A binder for this site on a eukaryotic ACB domain-containing protein faces a mixed chemical problem. The largely helical surface places nonpolar and aromatic side chains among lysines and a few acidic residues, so greasy groups must be covered without stranding charges away from water. All effects on binding are estimated from computed structures, and none has been tested experimentally.

Target sequence: MANTGCQVTARAAICRFARFSVSRFLINLYTMSLDERFNKAAENVKNLKSKPSDEDLLELYGLFKQATVGDVNTSAPGLLDLKGKAKWNAWNGRKGLSQDQAKEQYIAKADSLVSSLGLA

Starting nanobody (VHH): QVQLVESGGGLVQAGDSLTLSCAASGRTDRIDFMGWFRQHPGKEREFVASITVKNGRLYYADSVKGRFTISRDDVKNMVYLQMNSLKPEDTAVYYCAADEVGLPPYDPDFYDYWGQGTQVTVSS

Modelled complex:
Amino acid sequence: MANTGCQVTARAAICRFARFSVSRFLINLYTMSLDERFNKAAENVKNLKSKPSDEDLLELYGLFKQATVGDVNTSAPGLLDLKGKAKWNAWNGRKGLSQDQAKEQYIAKADSLVSSLGLA
Amino acid sequence: QVQLVESGGGLVQAGDSLTLSCAASGRTDRIDFMGWFRQHPGKEREFVASITVKNGRLYYADSVKGRFTISRDDVKNMVYLQMNSLKPEDTAVYYCAADEVGLPPYDPDFYDYWGQGTQVTVSS
Repeated sequence: MANTGCQVTARAAICRFARFSVSRFLINLYTMSLDERFNKAAENVKNLKSKPSDEDLLELYGLFKQATVGDVNTSAPGLLDLKGKAKWNAWNGRKGLSQDQAKEQYIAKADSLVSSLGLA
Repeated sequence: QVQLVESGGGLVQAGDSLTLSCAASGRTDRIDFMGWFRQHPGKEREFVASITVKNGRLYYADSVKGRFTISRDDVKNMVYLQMNSLKPEDTAVYYCAADEVGLPPYDPDFYDYWGQGTQVTVSS
């Protein structure tokens, strides 16, 4: 059986399973894909024991938008919308990262926060 | 692009129950997180409860655990807050909120969409 070896590639490539490939199937059964790790990280952030700093929350926000949407696709908010500008700037600051790169960075940030703040 | 409309508020006695409803309409396909916040007179909005659309995970403020229940009807795009054993301290304007991002459920600054609020008054 040919092993796809797909750990959910750094590109938005489709992780393939060969239906007749037991080894490939078992490898994917035992390892979490990038998307599974990203979704788990997002769940963990929702369950931190204490509130992250506003800076950390904005970083997570920007990475999440870059990971799920890609580059910023909205106009900057008006000058009086300070919270909207902060969120937009966090997203825009990640412009150019691929969606997979943003997922990896999101996971790393989430794991760091779990380590420092603990899970509830 | 997303509109949220709360209903079900009113005046009740301490110990009573009340159900709030929130109808979501518009571009709701990307909403992952729906919930309730409340604002006491002169205070900032505080988290009450929320639900993750995709997996149904529930979150509650400690002050309402065991008394309030959040639920969702996916077909109608409705979120409900069943409030039991109401206390005068529960008197507030209750807001429905929604978010595409799924950040920590307790921070109102990270919810992009808000309803106009419904008043709940609990008299002793």

Numbering is sequential along each chain rather than by an antibody scheme. Mutated residues belong to the nanobody, and the residues they contact belong to the target. Each candidate is built on and compared with the running best, initially the starting design.

The first candidate carries Glu100Asp/Gly102Tyr/Pro105Tyr in CDR3. Glu100 forms a salt bridge with Lys65, Gly102 grazes Ala42 and Lys46, and Pro105 rests on Lys46. The set is predicted to destabilize the complex, and no reliable pose emerges. Two added rings may crowd Lys46, although the shortened acid could also contribute.

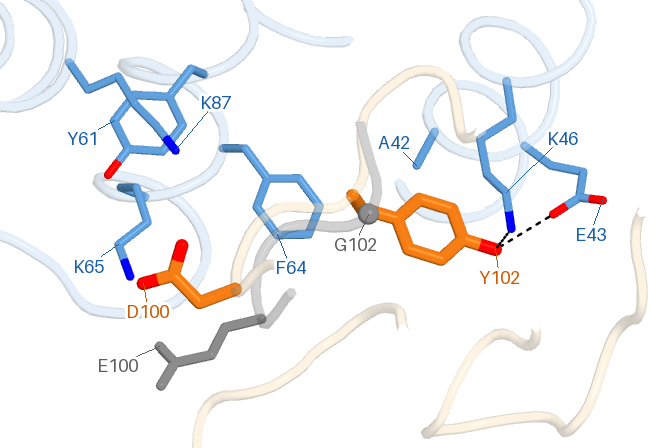
Gly102Tyr and Glu100Asp near target Lys46, Phe64 and Lys65, with old side chains gray, new ones orange and target residues blue. In every panel, a dashed line is a polar contact in that particular model; the text follows the consensus of the predictions, so the two can differ.

Gly102Glu puts an acid where glycine only brushes Ala42 and Lys46. It is predicted to be neutral and is not retained. The glutamate packs against Ala42, Lys46 and Phe64 and pairs with the Lys46 charge, but the cost of dehydrating a carboxylate may cancel these gains.

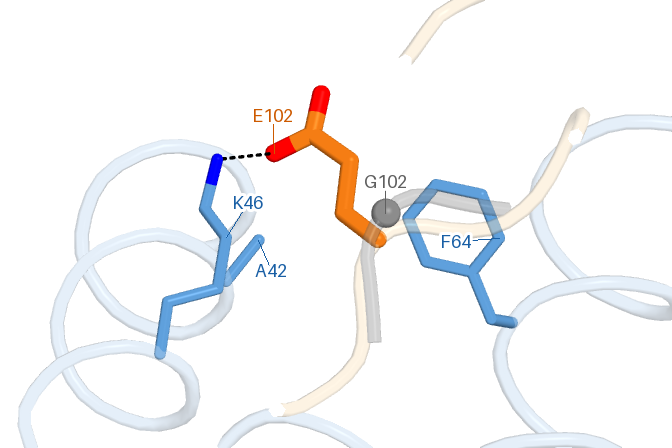
Gly102Glu with target Ala42, Lys46 and Phe64.

Phe110Arg replaces a CDR3 ring that lies against Leu57, Leu58 and Tyr61. Predicted affinity decreases, and the nanobody cannot be placed with confidence. A positive charge probably suits neither this nonpolar patch nor the nearby target Lys87.

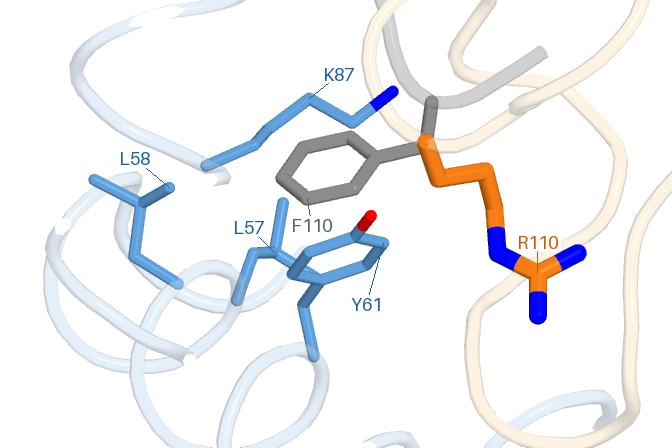
Phe110Arg with target Leu57, Leu58, Tyr61 and Lys87.

Arg30Leu/Thr52Gln/Asp107Arg spans all three CDRs. Arg30 sits near the like-charged Lys65, Thr52 lightly touches Lys46, and Asp107 pairs with Lys51 while lying close to Asp54. This candidate is predicted to bind more weakly, with an uncertain pose. Repulsion between the new arginine and Lys51 is plausible but not isolated.

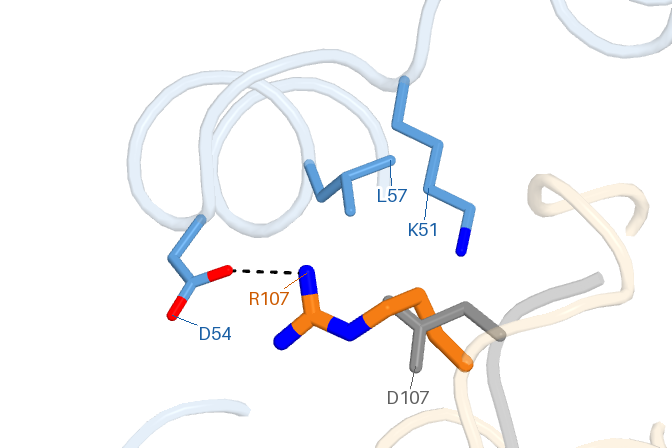
Asp107Arg with target Lys51, Asp54 and Leu57.

Pro105Ile exchanges the CDR3 proline resting on Lys46 for a branched side chain. The mutation is predicted to be deleterious and yields no dependable binding geometry. Isoleucine may be too bulky here or may distort the loop.

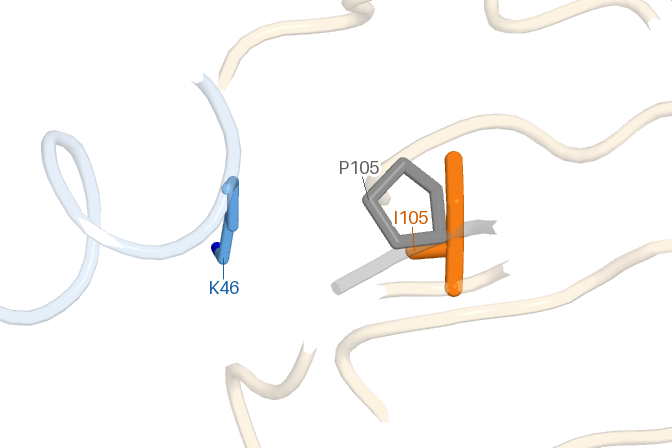
Pro105Ile beside target Lys46.

In Tyr106Leu/Asp107Asn/Phe110Trp, the original CDR3 residues respectively pack on Lys51, form a salt bridge with it, and cover Leu57, Leu58 and Tyr61. Predicted affinity decreases, leaving the interface unresolved. Tryptophan may overfill its patch, but the changes beside Lys51 confound that reading.

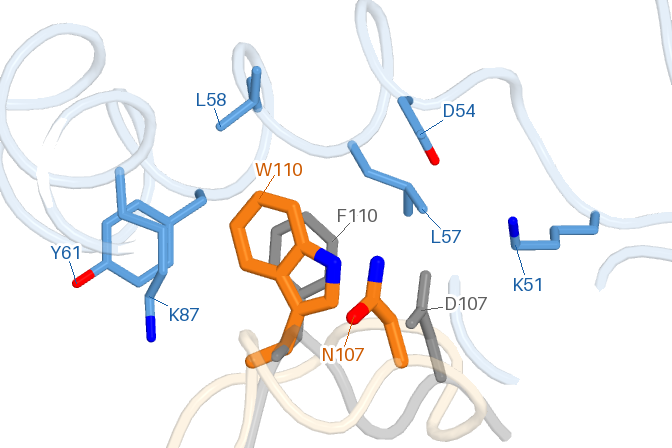
Phe110Trp and Asp107Asn near target Lys51, Leu57, Leu58 and Tyr61.

Thr52Ala/Tyr59Ser/Leu103Asp alters two CDR2 contacts with Lys46, one light and one close, and a CDR3 leucine seated on Leu60 and Tyr61. The combination is predicted to destabilize the complex, and no credible pose results. Forcing a carboxylate against nonpolar surface is a likely penalty, possibly compounded by losing the tyrosine ring.

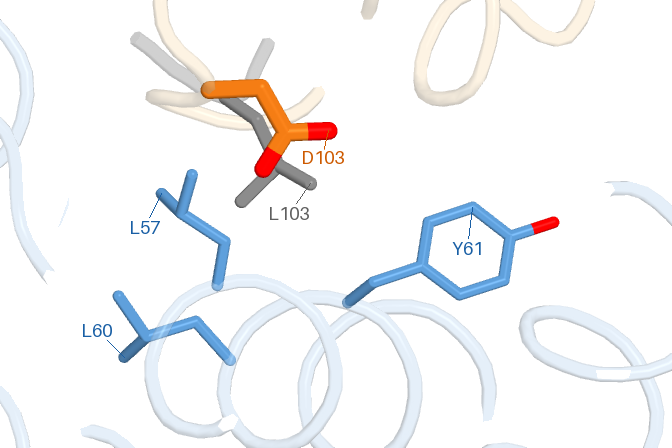
Leu103Asp with target Leu57, Leu60 and Tyr61.

Arg57His/Gly102Tyr/Tyr106Gln replaces a CDR2 arginine that packs and pairs with Glu43 and hydrogen-bonds to Asn47, the glycine near Ala42 and Lys46, and the tyrosine on Lys51. Weaker binding is predicted, again without a settled pose. Both candidates containing Gly102Tyr lose ground, which suggests limited room there without proving it.

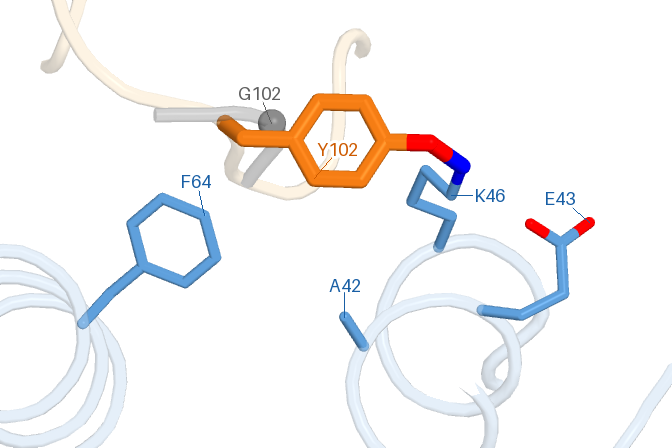
Gly102Tyr with target Ala42, Glu43, Lys46 and Phe64.

Arg57Asn changes only the arginine that engages Glu43 and Asn47. Predicted affinity is essentially unchanged, so the running best stands. Asparagine keeps just a hydrogen bond to Glu43, implying that the salt bridge contributes little.

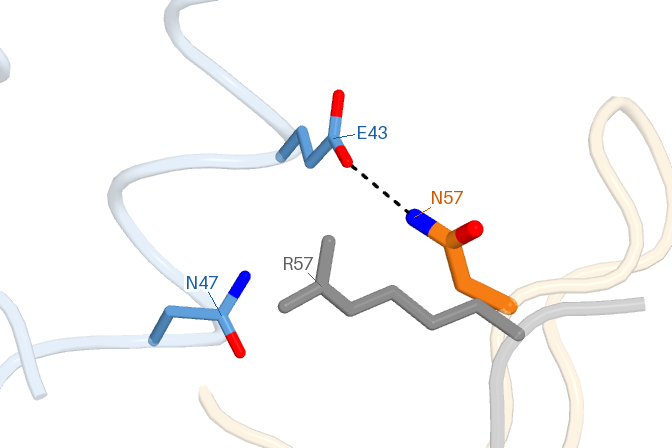
Arg57Asn with target Glu43 and Asn47.

Asp32Asn removes the charge from a CDR1 residue paired with Lys46. The mutation is predicted to be neutral and is set aside. The amide makes only glancing contact with Lys46 and Phe64, so this ion pair also appears dispensable, perhaps because water competes for both partners.

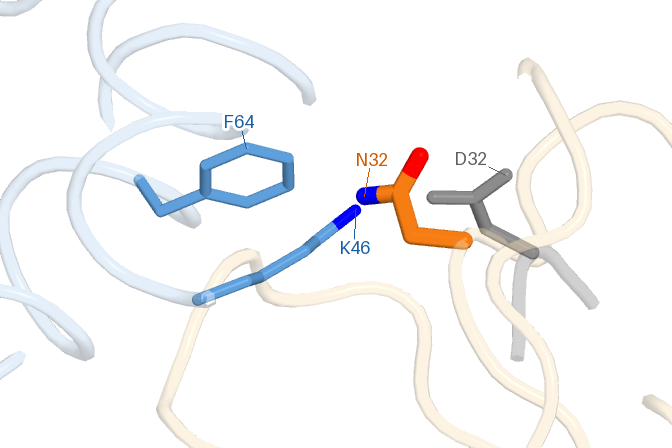
Asp32Asn with target Lys46 and Phe64.

Tyr59Thr/Val101Trp/Asp107Ser affects the tyrosine on Lys46, a CDR3 valine nestled against Tyr61, Phe64 and Lys65, and the acid paired with Lys51. The set is predicted to be deleterious, and its docking is uncertain. An indole may not fit the valine's space, though either other mutation could matter.

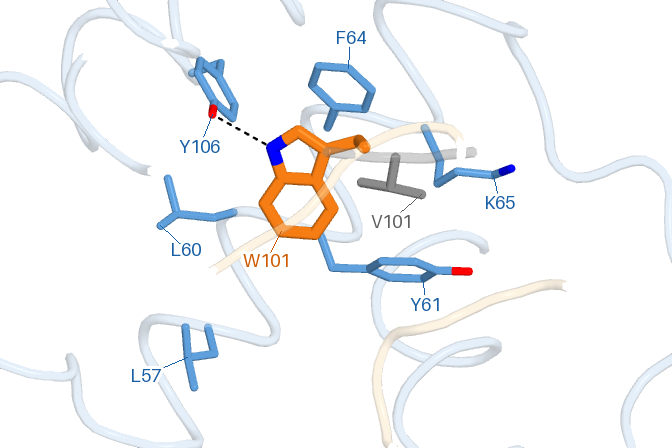
Val101Trp with target Tyr61, Phe64 and Lys65.

Arg57Gln/Asp107Glu/Phe110Val modifies the partners of Glu43 and Asn47, of Lys51, and of the Leu57, Leu58 and Tyr61 patch. Predicted affinity stays about level, and the set is not adopted. Gln57 keeps the Asn47 hydrogen bond, and Glu107 retains the salt bridge while packing on Lys51 and Leu57. Val110 merely skims Lys87, and nanobody Val101 loses its packing on Lys65. New backbone hydrogen bonds from nanobody Gly102 and Asp109 to target Tyr106 and Lys87, respectively, may help offset the losses.

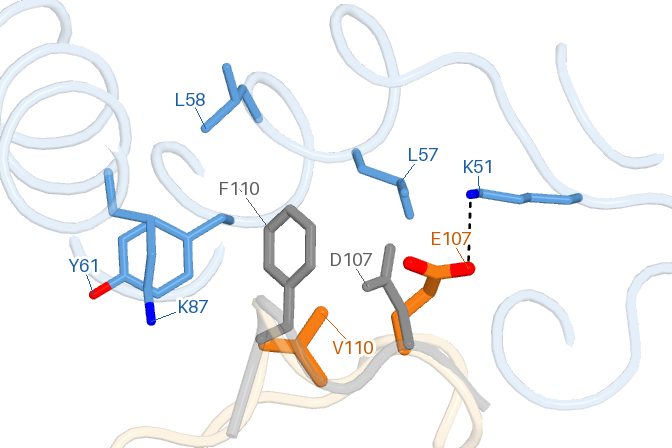
Asp107Glu and Phe110Val near target Lys51, Leu57, Tyr61 and Lys87.

Pro105Gly removes the ring that leans on Lys46. A neutral effect is predicted, and proline stays. Glycine makes no persistent contact, while nanobody Tyr59 gains a hydrogen bond to Asn47 and the Asp109 backbone gains one to Lys87. Taken with the isoleucine result, this suggests that bulk matters more here than proline's rigidity.

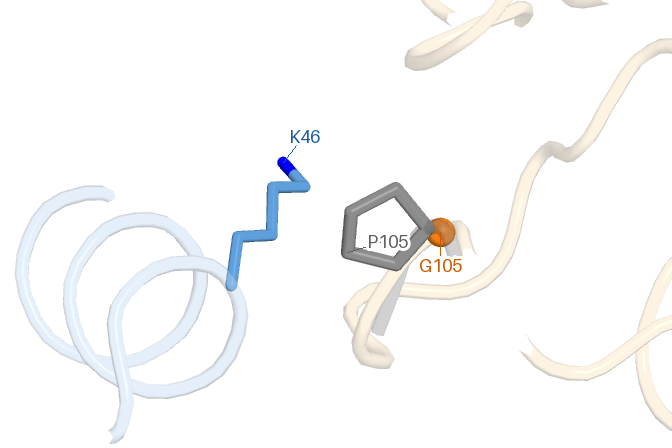
Pro105Gly beside target Lys46.

Asp32Gly/Asp107Asn/Asp112Ser removes three acids, paired respectively with Lys46, Lys51 and Lys87. The candidate is predicted to bind more weakly and has no well-defined pose. The combined loss of negative charge may be too much for a lysine-rich surface.

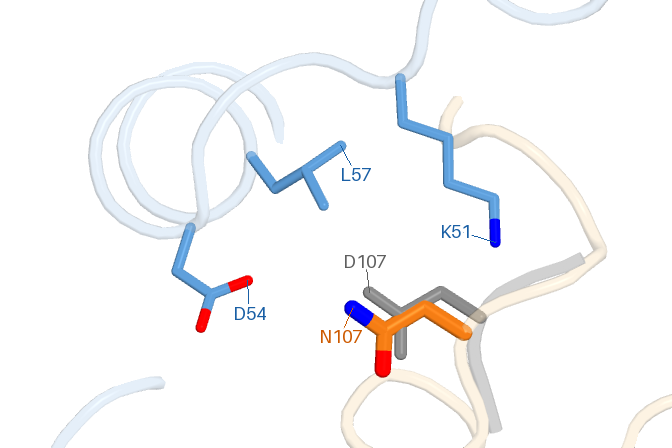
Asp107Asn with target Lys51, Asp54 and Leu57.

Asn55Thr/Gly102Pro changes a CDR2 residue with no lasting target contact and the glycine that grazes Ala42 and Lys46. Predicted affinity increases sharply, making this the running best. Pro102 packs against Ala42, Lys46 and Phe64, while Thr55 just reaches Glu43. In the nanobody's CDR2, Thr52 gains a hydrogen bond to Lys46, Arg57 packs on Asn47, and Tyr59 trades Lys46 packing for a hydrogen bond to Asn47. The salt bridge from Glu100 and the packing of Pro105 disappear. Proline plausibly fills the space without burying a charge and stiffens the loop, although its effect is not separated from that of Asn55Thr.

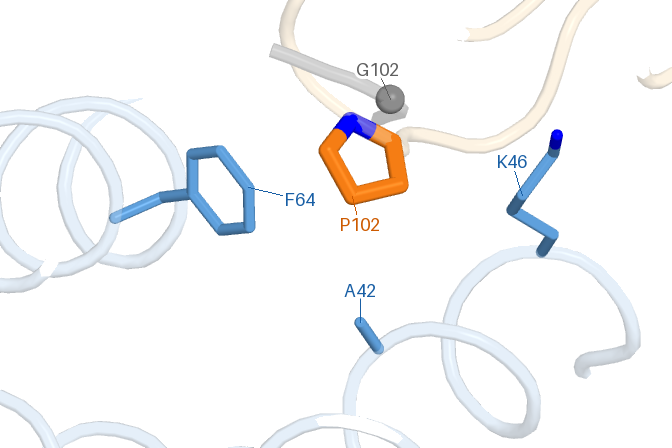
Gly102Pro with target Ala42, Lys46 and Phe64.

Phe33Leu replaces a CDR1 ring that packs on Lys46. It is predicted to stabilize the complex and is carried forward. Leucine keeps the contact, and nanobody Asp32 and Pro105 now also pack on Lys46. Packing on Asn47 passes from nanobody Arg57 to Tyr59. The smaller side chain may let its neighbors close around the lysine's hydrocarbon stem.

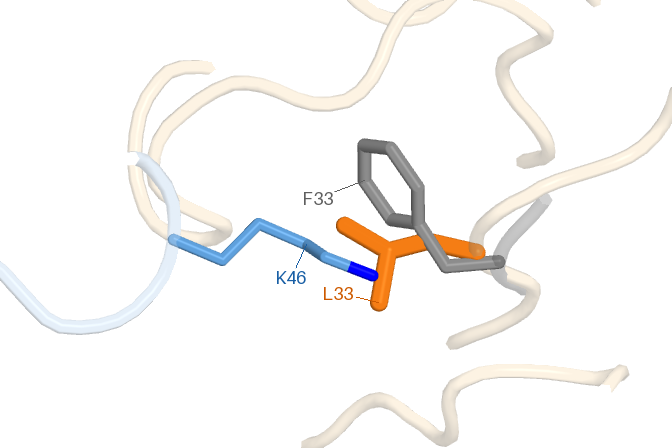
Phe33Leu beside target Lys46.

Leu58Pro/Asp107Asn/Pro108Ser changes two residues lacking steady target contacts, in CDR2 and CDR3, and the acid between Lys51 and Asp54. The set is predicted to be beneficial and becomes the running best. Asn107 only brushes Leu57, giving up both the salt bridge and the like-charge contact, and the other two still make no steady contact. Nanobody Tyr106 gains packing on Lys51, while Pro104 leaves Val45. Relieved repulsion or altered loop shape could contribute, but the contacts do not settle the cause, and Asp107Asn also appears in two candidates predicted to bind more weakly.

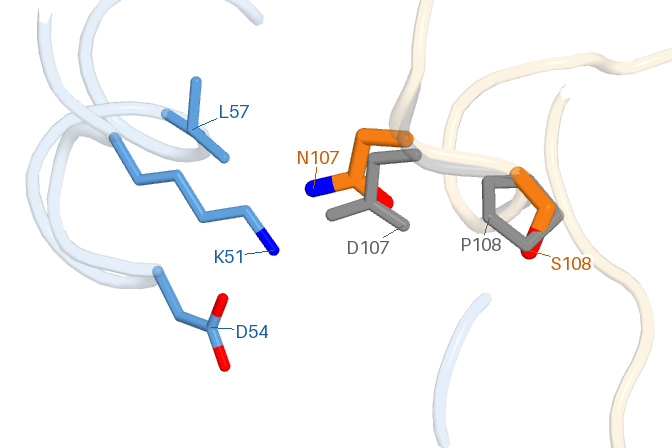
Asp107Asn and Pro108Ser near target Lys51, Asp54 and Leu57.

The best design overall carries Phe33Leu/Asn55Thr/Leu58Pro/Gly102Pro/Asp107Asn/Pro108Ser. It is predicted to bind far more tightly than the starting nanobody, with a confidently modeled interface.

Final sequence: QVQLVESGGGLVQAGDSLTLSCAASGRTDRIDLMGWFRQHPGKEREFVASITVKTGRPYYADSVKGRFTISRDDVKNMVYLQMNSLKPEDTAVYYCAADEVPLPPYNSDFYDYWGQGTQVTVSS

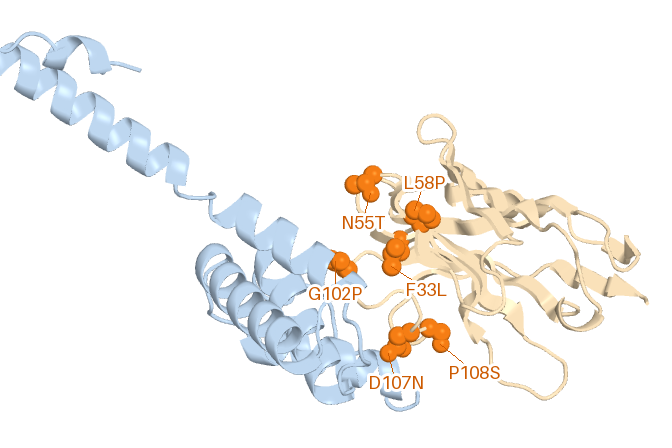
The final complex, with the target pale blue, the nanobody pale orange and side chains that differ from the start as orange spheres.

The predictions favor a compact, nonpolar CDR3 core. Nanobody Val101, Pro102, Leu103, Pro104 and Phe110 cover the target surface formed by Ala42, Leu57, Leu58, Leu60, Tyr61 and Phe64. Target Lys46 is best served by modest side chains along its stem, from nanobody Leu33, Pro102 and Pro105, and by polar partners at Asp32 and Thr52. Nanobody Arg57 and Tyr59 supply hydrogen bonds to target Asn47, and nanobody Tyr106 lies on target Lys51.

Acids at nanobody positions 109 and 112 complement target Lys83 and Lys87, whereas the salt bridges from positions 32, 57, 100 and 107 each appear expendable in at least one setting. The predictions argue against arginine at 110, isoleucine at 105 and the removal of several acids at once. More tentatively, because the evidence comes from combined mutations, they disfavor an acid at 103 and large aromatic replacements at 101, 102, 105 and 110.